Editing a nanobody against the ATP synthase epsilon subunit

Target, the F0F1 ATP synthase epsilon subunit of an unclassified Spiroplasma: MDSLEMRIVTPNGVFCDKLKIEQVTLPSTNGQITLLKNHMSLIGGLQLSYMKVKESKSKDFRYIHVHRGIFELDKNSLTIVTQNAYDVDSQGYKPNQK

Starting nanobody (VHH): QVQLQESGGGLVQAGGSLRLSCAVSGISLTALINYWYRQAPGKQRELVAIIFTSGRTAYADSAKGRFTISRDNTKNTVYLQMDNLKPEDTAVYYCNALRSKTAYWGQGTQVTVSS

A model of the two together, with the target as the first chain:
Amino acid sequence: MDSLEMRIVTPNGVFCDKLKIEQVTLPSTNGQITLLKNHMSLIGGLQLSYMKVKESKSKDFRYIHVHRGIFELDKNSLTIVTQNAYDVDSQGYKPNQK
Amino acid sequence: QVQLQESGGGLVQAGGSLRLSCAVSGISLTALINYWYRQAPGKQRELVAIIFTSGRTAYADSAKGRFTISRDNTKNTVYLQMDNLKPEDTAVYYCNALRSKTAYWGQGTQVTVSS
């Protein structure tokens, strides 16, 4: 049984690669969508907002800001191509910008 | 030593067409996500089109219906067919490839669309 893996790409490089996750809720242009392993294949657009990510073997959610972009889920491989990505808190704000 | 070499840019009248090519050496296309960015003077780089390892494609709103990304795995080459070109399409177009943690990009090819 394959795990769900996520990769996020920006024009400046790879934000993360083959990150093992249990689920992700992402801000699609058609509304929030939650993706789990063995989900049917789909392609969609991203809105400027943040994703809620449950990493494998983690007790806490991770929140990642994304700009407009495109995602594809196929065979437990989730690829997100966006204009910007960075970690945020559960409210969508950057933790400590200093 | 992966290399990407863009070609096919140039000057074209509005309403015309161009096909950009991106020849990839040093790695097979089947392991890559390929995409095109463009950058107009004084503007941010923008994603134009992407082709995933699955072969599925997606486009930015500005390109939908006019541009088509494709690849020929036997020639290890990615293409961007651009139809019904407009002056606002004037930009340097960059081919990009992604493998694991490494992004590769070419030097760019200039596309100029005259009114």

The site is mostly strand surface, where the target's hydrophobic V9, I43, I70 and V81 are joined by T79, charged R7, E72 and D74, and loop residues such as P11 and D17. At the start, the binder's CDR2 covers target I43, I70, E72, T79 and V81, while CDR3 meets R7, V9 and D17. CDR1 and the framework add contacts with target V9, P11, T79 and V81.

All structures and binding changes here are computed predictions, not measurements. Numbering runs sequentially along each chain, with no antibody scheme. Every edit is in the binder, and each candidate is built on the best design so far and compared with it.

1. Predicted binding after R56K, in CDR2, is on par with that of the starting design. Arginine and lysine both lie against target I43, and both offer a long hydrocarbon stem with a positive tip, which may make them interchangeable at this stage. R56 stays.

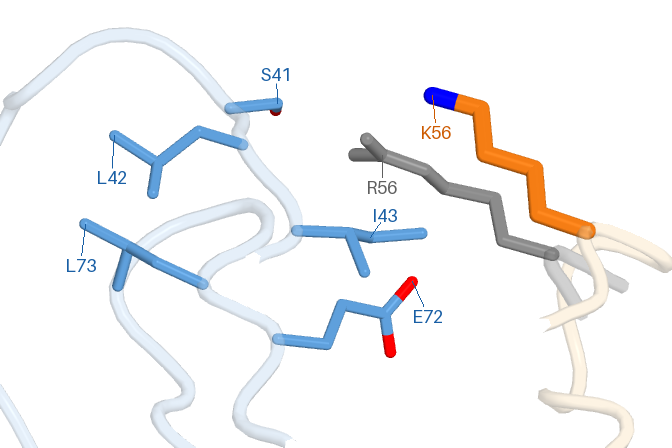
R56K near target S41, L42, I43, E72 and L73, with the old side chain gray, the new one orange and target residues blue. These views use one predicted model apiece and draw its polar contacts as dashes; the text follows the consensus of the predictions, so the two can differ.

2. I'd call A58L, in CDR2, a predicted loser for binding the target. Alanine sits against target I70, whereas the leucine variant cannot be placed reliably on the target. Leucine suits an isoleucine partner chemically, so the likely problem is lack of room. A58 stays.

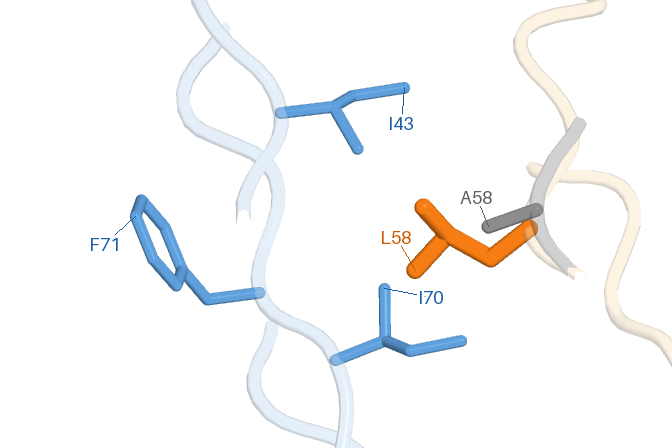
A58L laid onto the earlier design's pose, with target I43, I70 and F71.

3. In the A103L variant, the binder's modelled hold on the target is much stronger. This CDR3 alanine has no consistent partner, while leucine reaches just far enough to brush target T10, P11 and G13. Elsewhere, binder R45 gains a backbone hydrogen bond to target Q83, R56 trades target I43 for a salt bridge with D74, and L47 leaves target V81. Leucine's light contact seems too little to explain the gain, so the wider shift may contribute. A103L is carried forward.

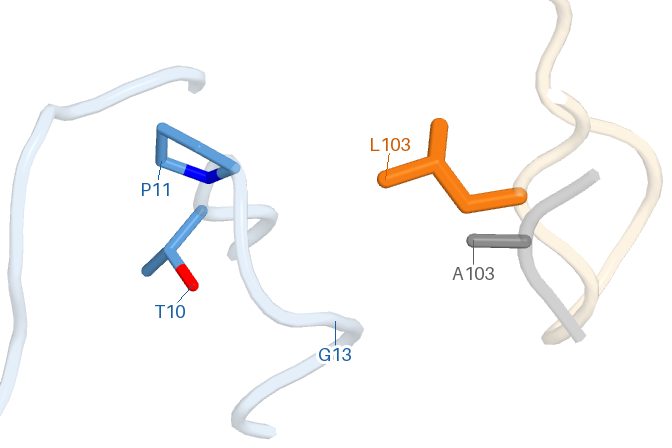
A103L with target T10, P11 and G13.

4. Computed binding after I50M, in CDR2, is far worse than that of the best design so far. Both side chains rest against target I70 and V81, so the contacts do not explain the drop. Possibly the stiff, branched isoleucine fits this patch better than flexible methionine. I50 stays.

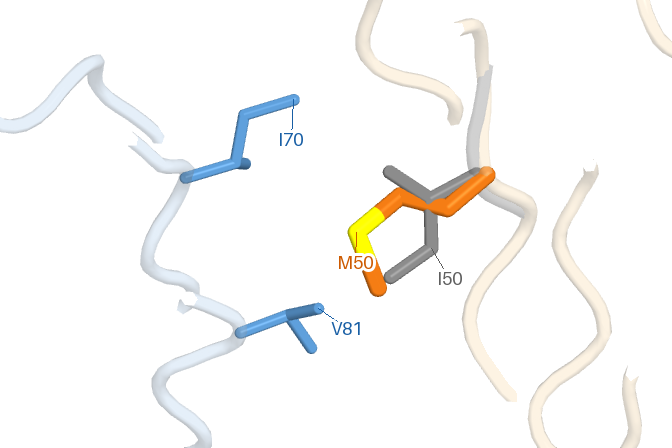
I50M with target I70 and V81.

5. I'd call A58G a predicted winner. The alanine's contact with target I70 gives way to a glancing approach to I43 and I70, and binder L47 recovers its contact with target V81. Since leucine fares worse here and glycine better, removing bulk plausibly lets the neighboring surface settle against the target. A58G is kept.

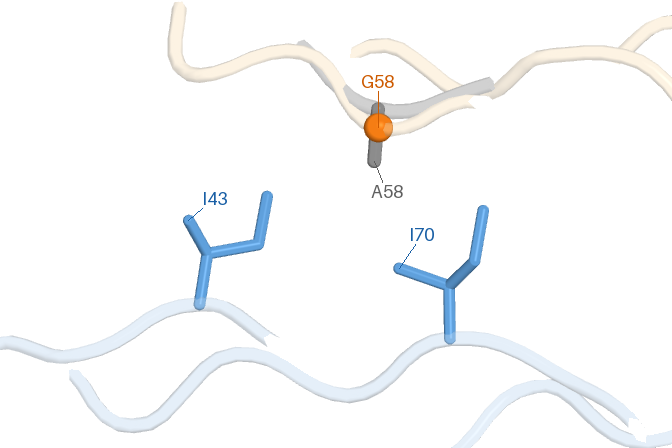
A58G with target I43 and I70.

6. With F52L and Y59F in CDR2 and K101Y in CDR3, the expected hold on the target is much weaker. Beforehand, F52 spans target I43, I70, E72 and T79, Y59 grazes I70, and K101 lies against D17. The variant has no dependable bound arrangement. It loses a broad ring, a hydroxyl and a positive charge near an acid all at once, so this candidate cannot assign blame. All are dropped.

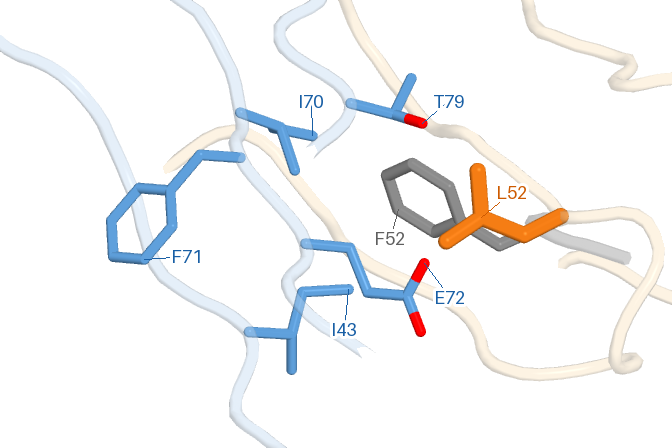
F52L with target I43, I70, F71, E72 and T79.

7. Predicted binding after I50G and S54R in CDR2, with S100V in CDR3, is worse. Glycine gives up the isoleucine's cover of target I70 and V81, only skimming I70. Arginine replaces the serine's hydrogen bond to target E72 with a salt bridge to D74, but comes close to the target's like-charged K75. Valine only brushes target R7, without the backbone hydrogen bond S100 makes. The new salt bridge apparently cannot offset the rest, and none is kept.

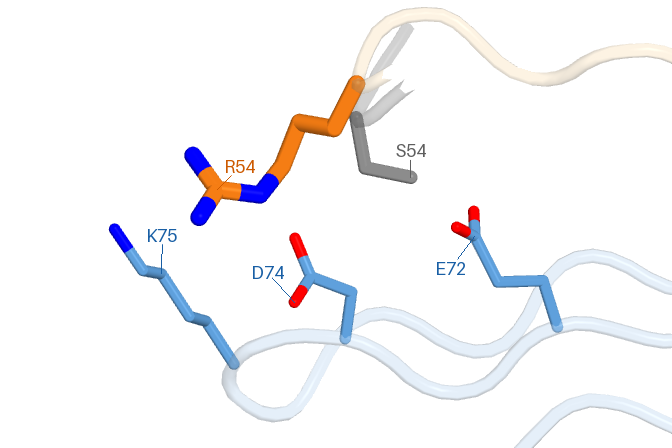
S54R with target E72, D74 and K75.

8. I'd call I50L and F52L in CDR2, with L98M in CDR3, a heavy predicted loser. The original residues cover the hydrophobic surface: I50 on target I70 and V81, F52 on I43, I70, E72 and T79, and L98 on R7 and V9. The variant's position on the target is uncertain. Every replacement is still hydrophobic, which suggests that shape matters too, though no single edit is isolated. All are discarded.

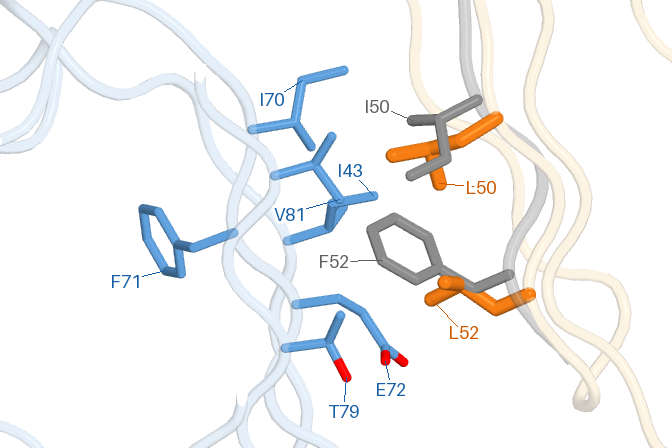
F52L and I50L with target I43, I70, F71, E72, T79 and V81.

9. With S54T and T57K in CDR2 and S100E in CDR3, the modelled hold is stronger. Threonine keeps the hydrogen bond to target E72 and adds close contact with E72 and D74. Position 57 grazes target I43 both before and after. Glutamate lightly meets target R7 and V14, without the serine's backbone hydrogen bond; it complements R7 in charge, but no salt bridge appears. Binder L47 also gains a backbone hydrogen bond to target Q83. The edits share the credit and go forward together.

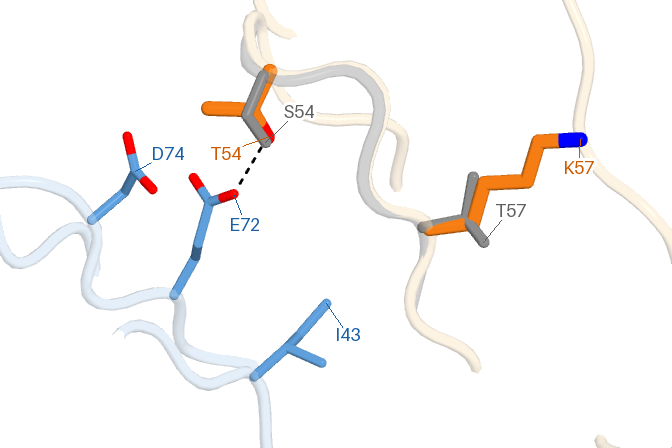
S54T and T57K with target I43, E72 and D74.

10. Expected binding after A31L, in CDR1, is level with that of the best design so far. Neither side chain engages the target consistently, so the extra hydrophobic surface seems to have no partner. Binder R45 picks up a contact with target P11, to no evident benefit. A31 stays.

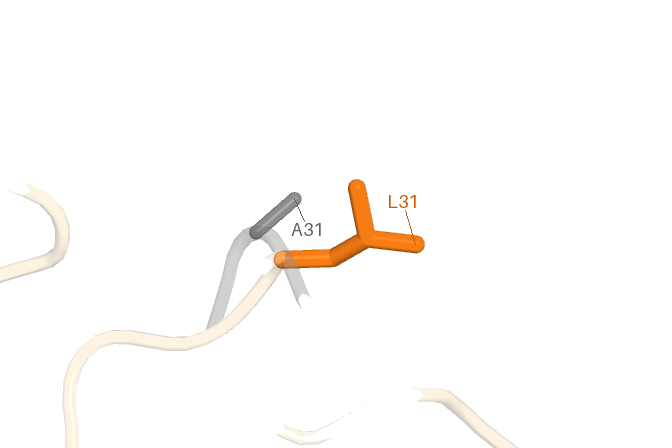
A31L, with no target residue close enough to be drawn.

11. I'd call A31L and N34L in CDR1, with T54S in CDR2, neutral for predicted binding. Positions 31 and 34 stay clear of the target. Serine loses the threonine's snug contact with target E72 and D74 but keeps the hydrogen bond to E72, hinting that the hydroxyl matters more than the methyl. The best design so far is unchanged.

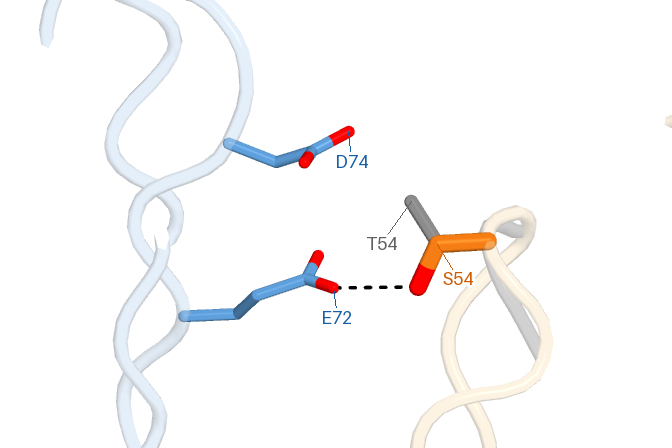
T54S with target E72 and D74.

12. In the T54V variant, the computed hold is much weaker. Valine is nearly threonine's shape, with a methyl in place of the hydroxyl. It cannot hydrogen-bond to target E72 and makes only faint contact with E72 and D74. Binder L98 also loses target V9, while R45 gains P11. This close comparison points to the hydroxyl as the valuable feature beside these acids. T54 stays.

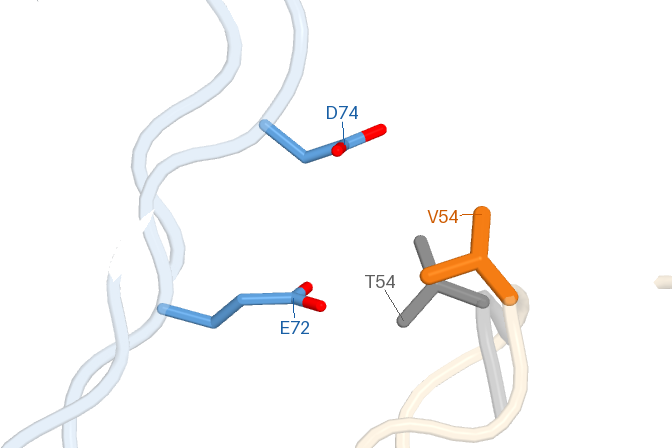
T54V with target E72 and D74.

13. Predicted binding after F52L alone is far worse. Phenylalanine here stretches across target I43, I70, F71, E72 and T79, and with leucine no reliable complex emerges. A smaller, branched side chain probably cannot replace the flat ring. This edit could by itself account for the losses of candidates 6 and 8, leaving their other edits unjudged. F52 stays.

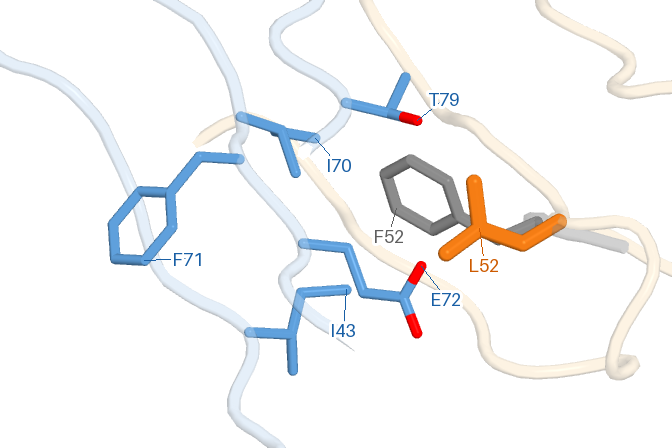
F52L with target I43, I70, F71, E72 and T79.

14. I'd call T54Y a predicted loser. Tyrosine has a hydroxyl, but it loses the hydrogen bond and close fit to target E72 and merely brushes D74. Its hydroxyl presumably sits too far from the backbone to do the job that serine and threonine do. T54 is retained.

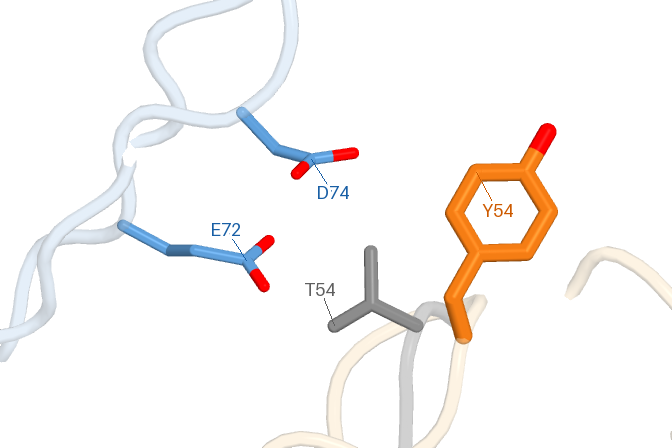
T54Y with target E72 and D74.

15. In the F52H variant, the modelled hold is much weaker. The phenylalanine's spread from target I43 and I70 to T79 gives way to a complex that cannot be placed with confidence. Histidine is flat and aromatic, but also smaller and more polar, which likely suits these isoleucines poorly. F52 remains.

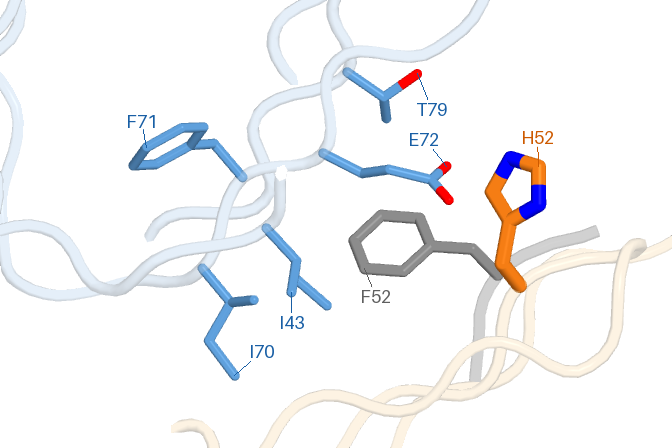
F52H laid onto the earlier design's pose, with target I43, I70, F71, E72 and T79.

16. Computed binding after N34L and Y35L in CDR1, with T102D in CDR3, is better. Y35 leans on target V81, which leucine only grazes, and positions 34 and 102 have no lasting target partner before or after. Binder L47 also loses a contact with target G69. The contacts do not explain the improvement, and no edit is isolated. All are carried forward.

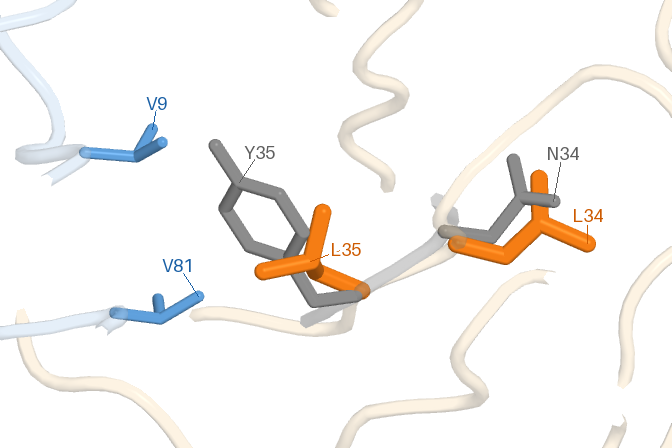
Y35L and N34L with target V9 and V81.

17. I'd call F52Y a predicted loser. Tyrosine keeps the ring's contacts with target I43, I70, E72 and T79 and adds hydrogen bonds to the backbone of I70 and T79, while binder L35 closes onto target V81. These gains leave the decline unexplained, though burying a hydroxyl may cost more than its bonds return. The loss is milder than with leucine or histidine, consistent with a need for the six-membered ring. F52 stays.

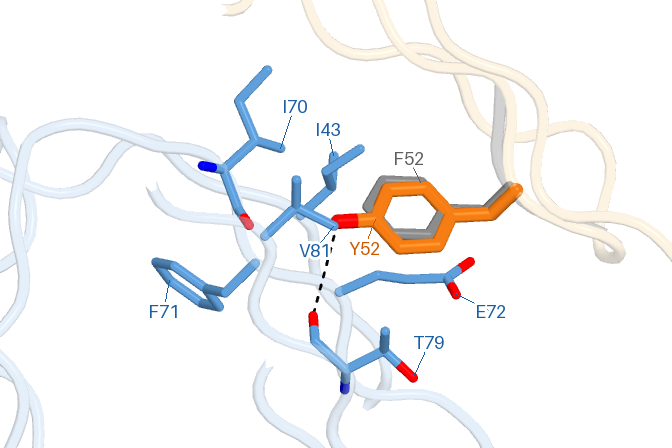
F52Y with target I43, I70, F71, E72, T79 and V81.

18. In the I33W variant, the expected hold is weaker. This CDR1 isoleucine only skims target R7 and T79, whereas tryptophan presses against both. More contact brings no benefit, and the reason is unclear; the large ring may disturb the surrounding fit. I33 stays.

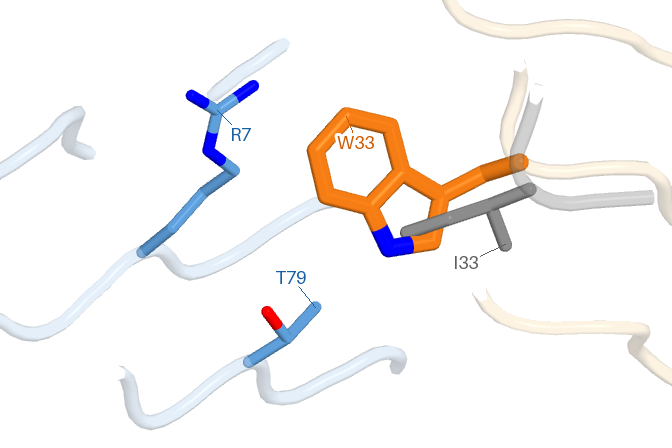
I33W with target R7 and T79.

The best design overall is candidate 16, which carries N34L, Y35L, S54T, T57K, A58G, S100E, T102D and A103L. It is predicted to bind far better than the start, with a confidently modelled interface.

Final sequence: QVQLQESGGGLVQAGGSLRLSCAVSGISLTALILLWYRQAPGKQRELVAIIFTTGRKGYADSAKGRFTISRDNTKNTVYLQMDNLKPEDTAVYYCNALREKDLYWGQGTQVTVSS

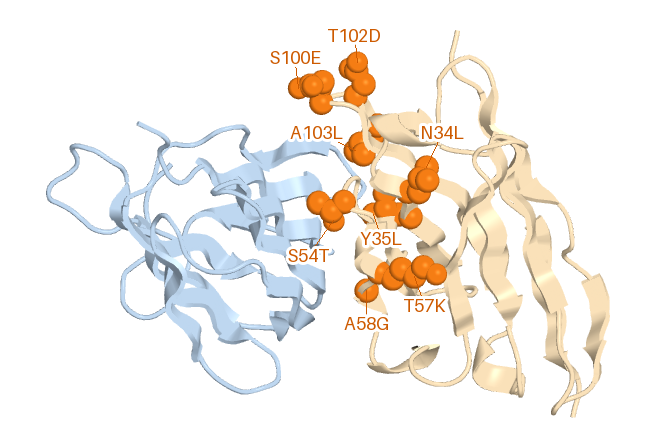
The whole final complex, with the target pale blue, the binder pale orange and side chains that differ from the start as orange spheres.

Against this target, the predictions favor a closely fitted hydrophobic center. Binder F52 covers target I43, I70, E72 and T79, and phenylalanine outperforms every replacement tried. Binder I50 and L47 cover target I70 and V81, with L47 also making a backbone hydrogen bond to Q83. Nearby, position 58 does best as glycine.

At the acidic edge, the predictions favor a short hydroxyl side chain at binder position 54, threonine or serine, to hydrogen-bond with target E72. In the final model, binder R56 forms salt bridges with target E72 and D74, hydrogen-bonds to S41 and lies against I43, although lysine does as well in the starting design.

Across the rest of the site, binder L98 meets target V9, Y37 and W105 meet P11, K101 meets D17, and E100 makes a backbone hydrogen bond to R7; these contacts are not tested singly. Leucine at binder position 103, beside target G13, is strongly favored over alanine.

The predictions argue against leucine, histidine or tyrosine at binder position 52, methionine at 50, valine or tyrosine at 54, leucine at 58 and tryptophan at 33. They favor side chains matched in size, shape and polarity to their part of the target over those that simply add contacts.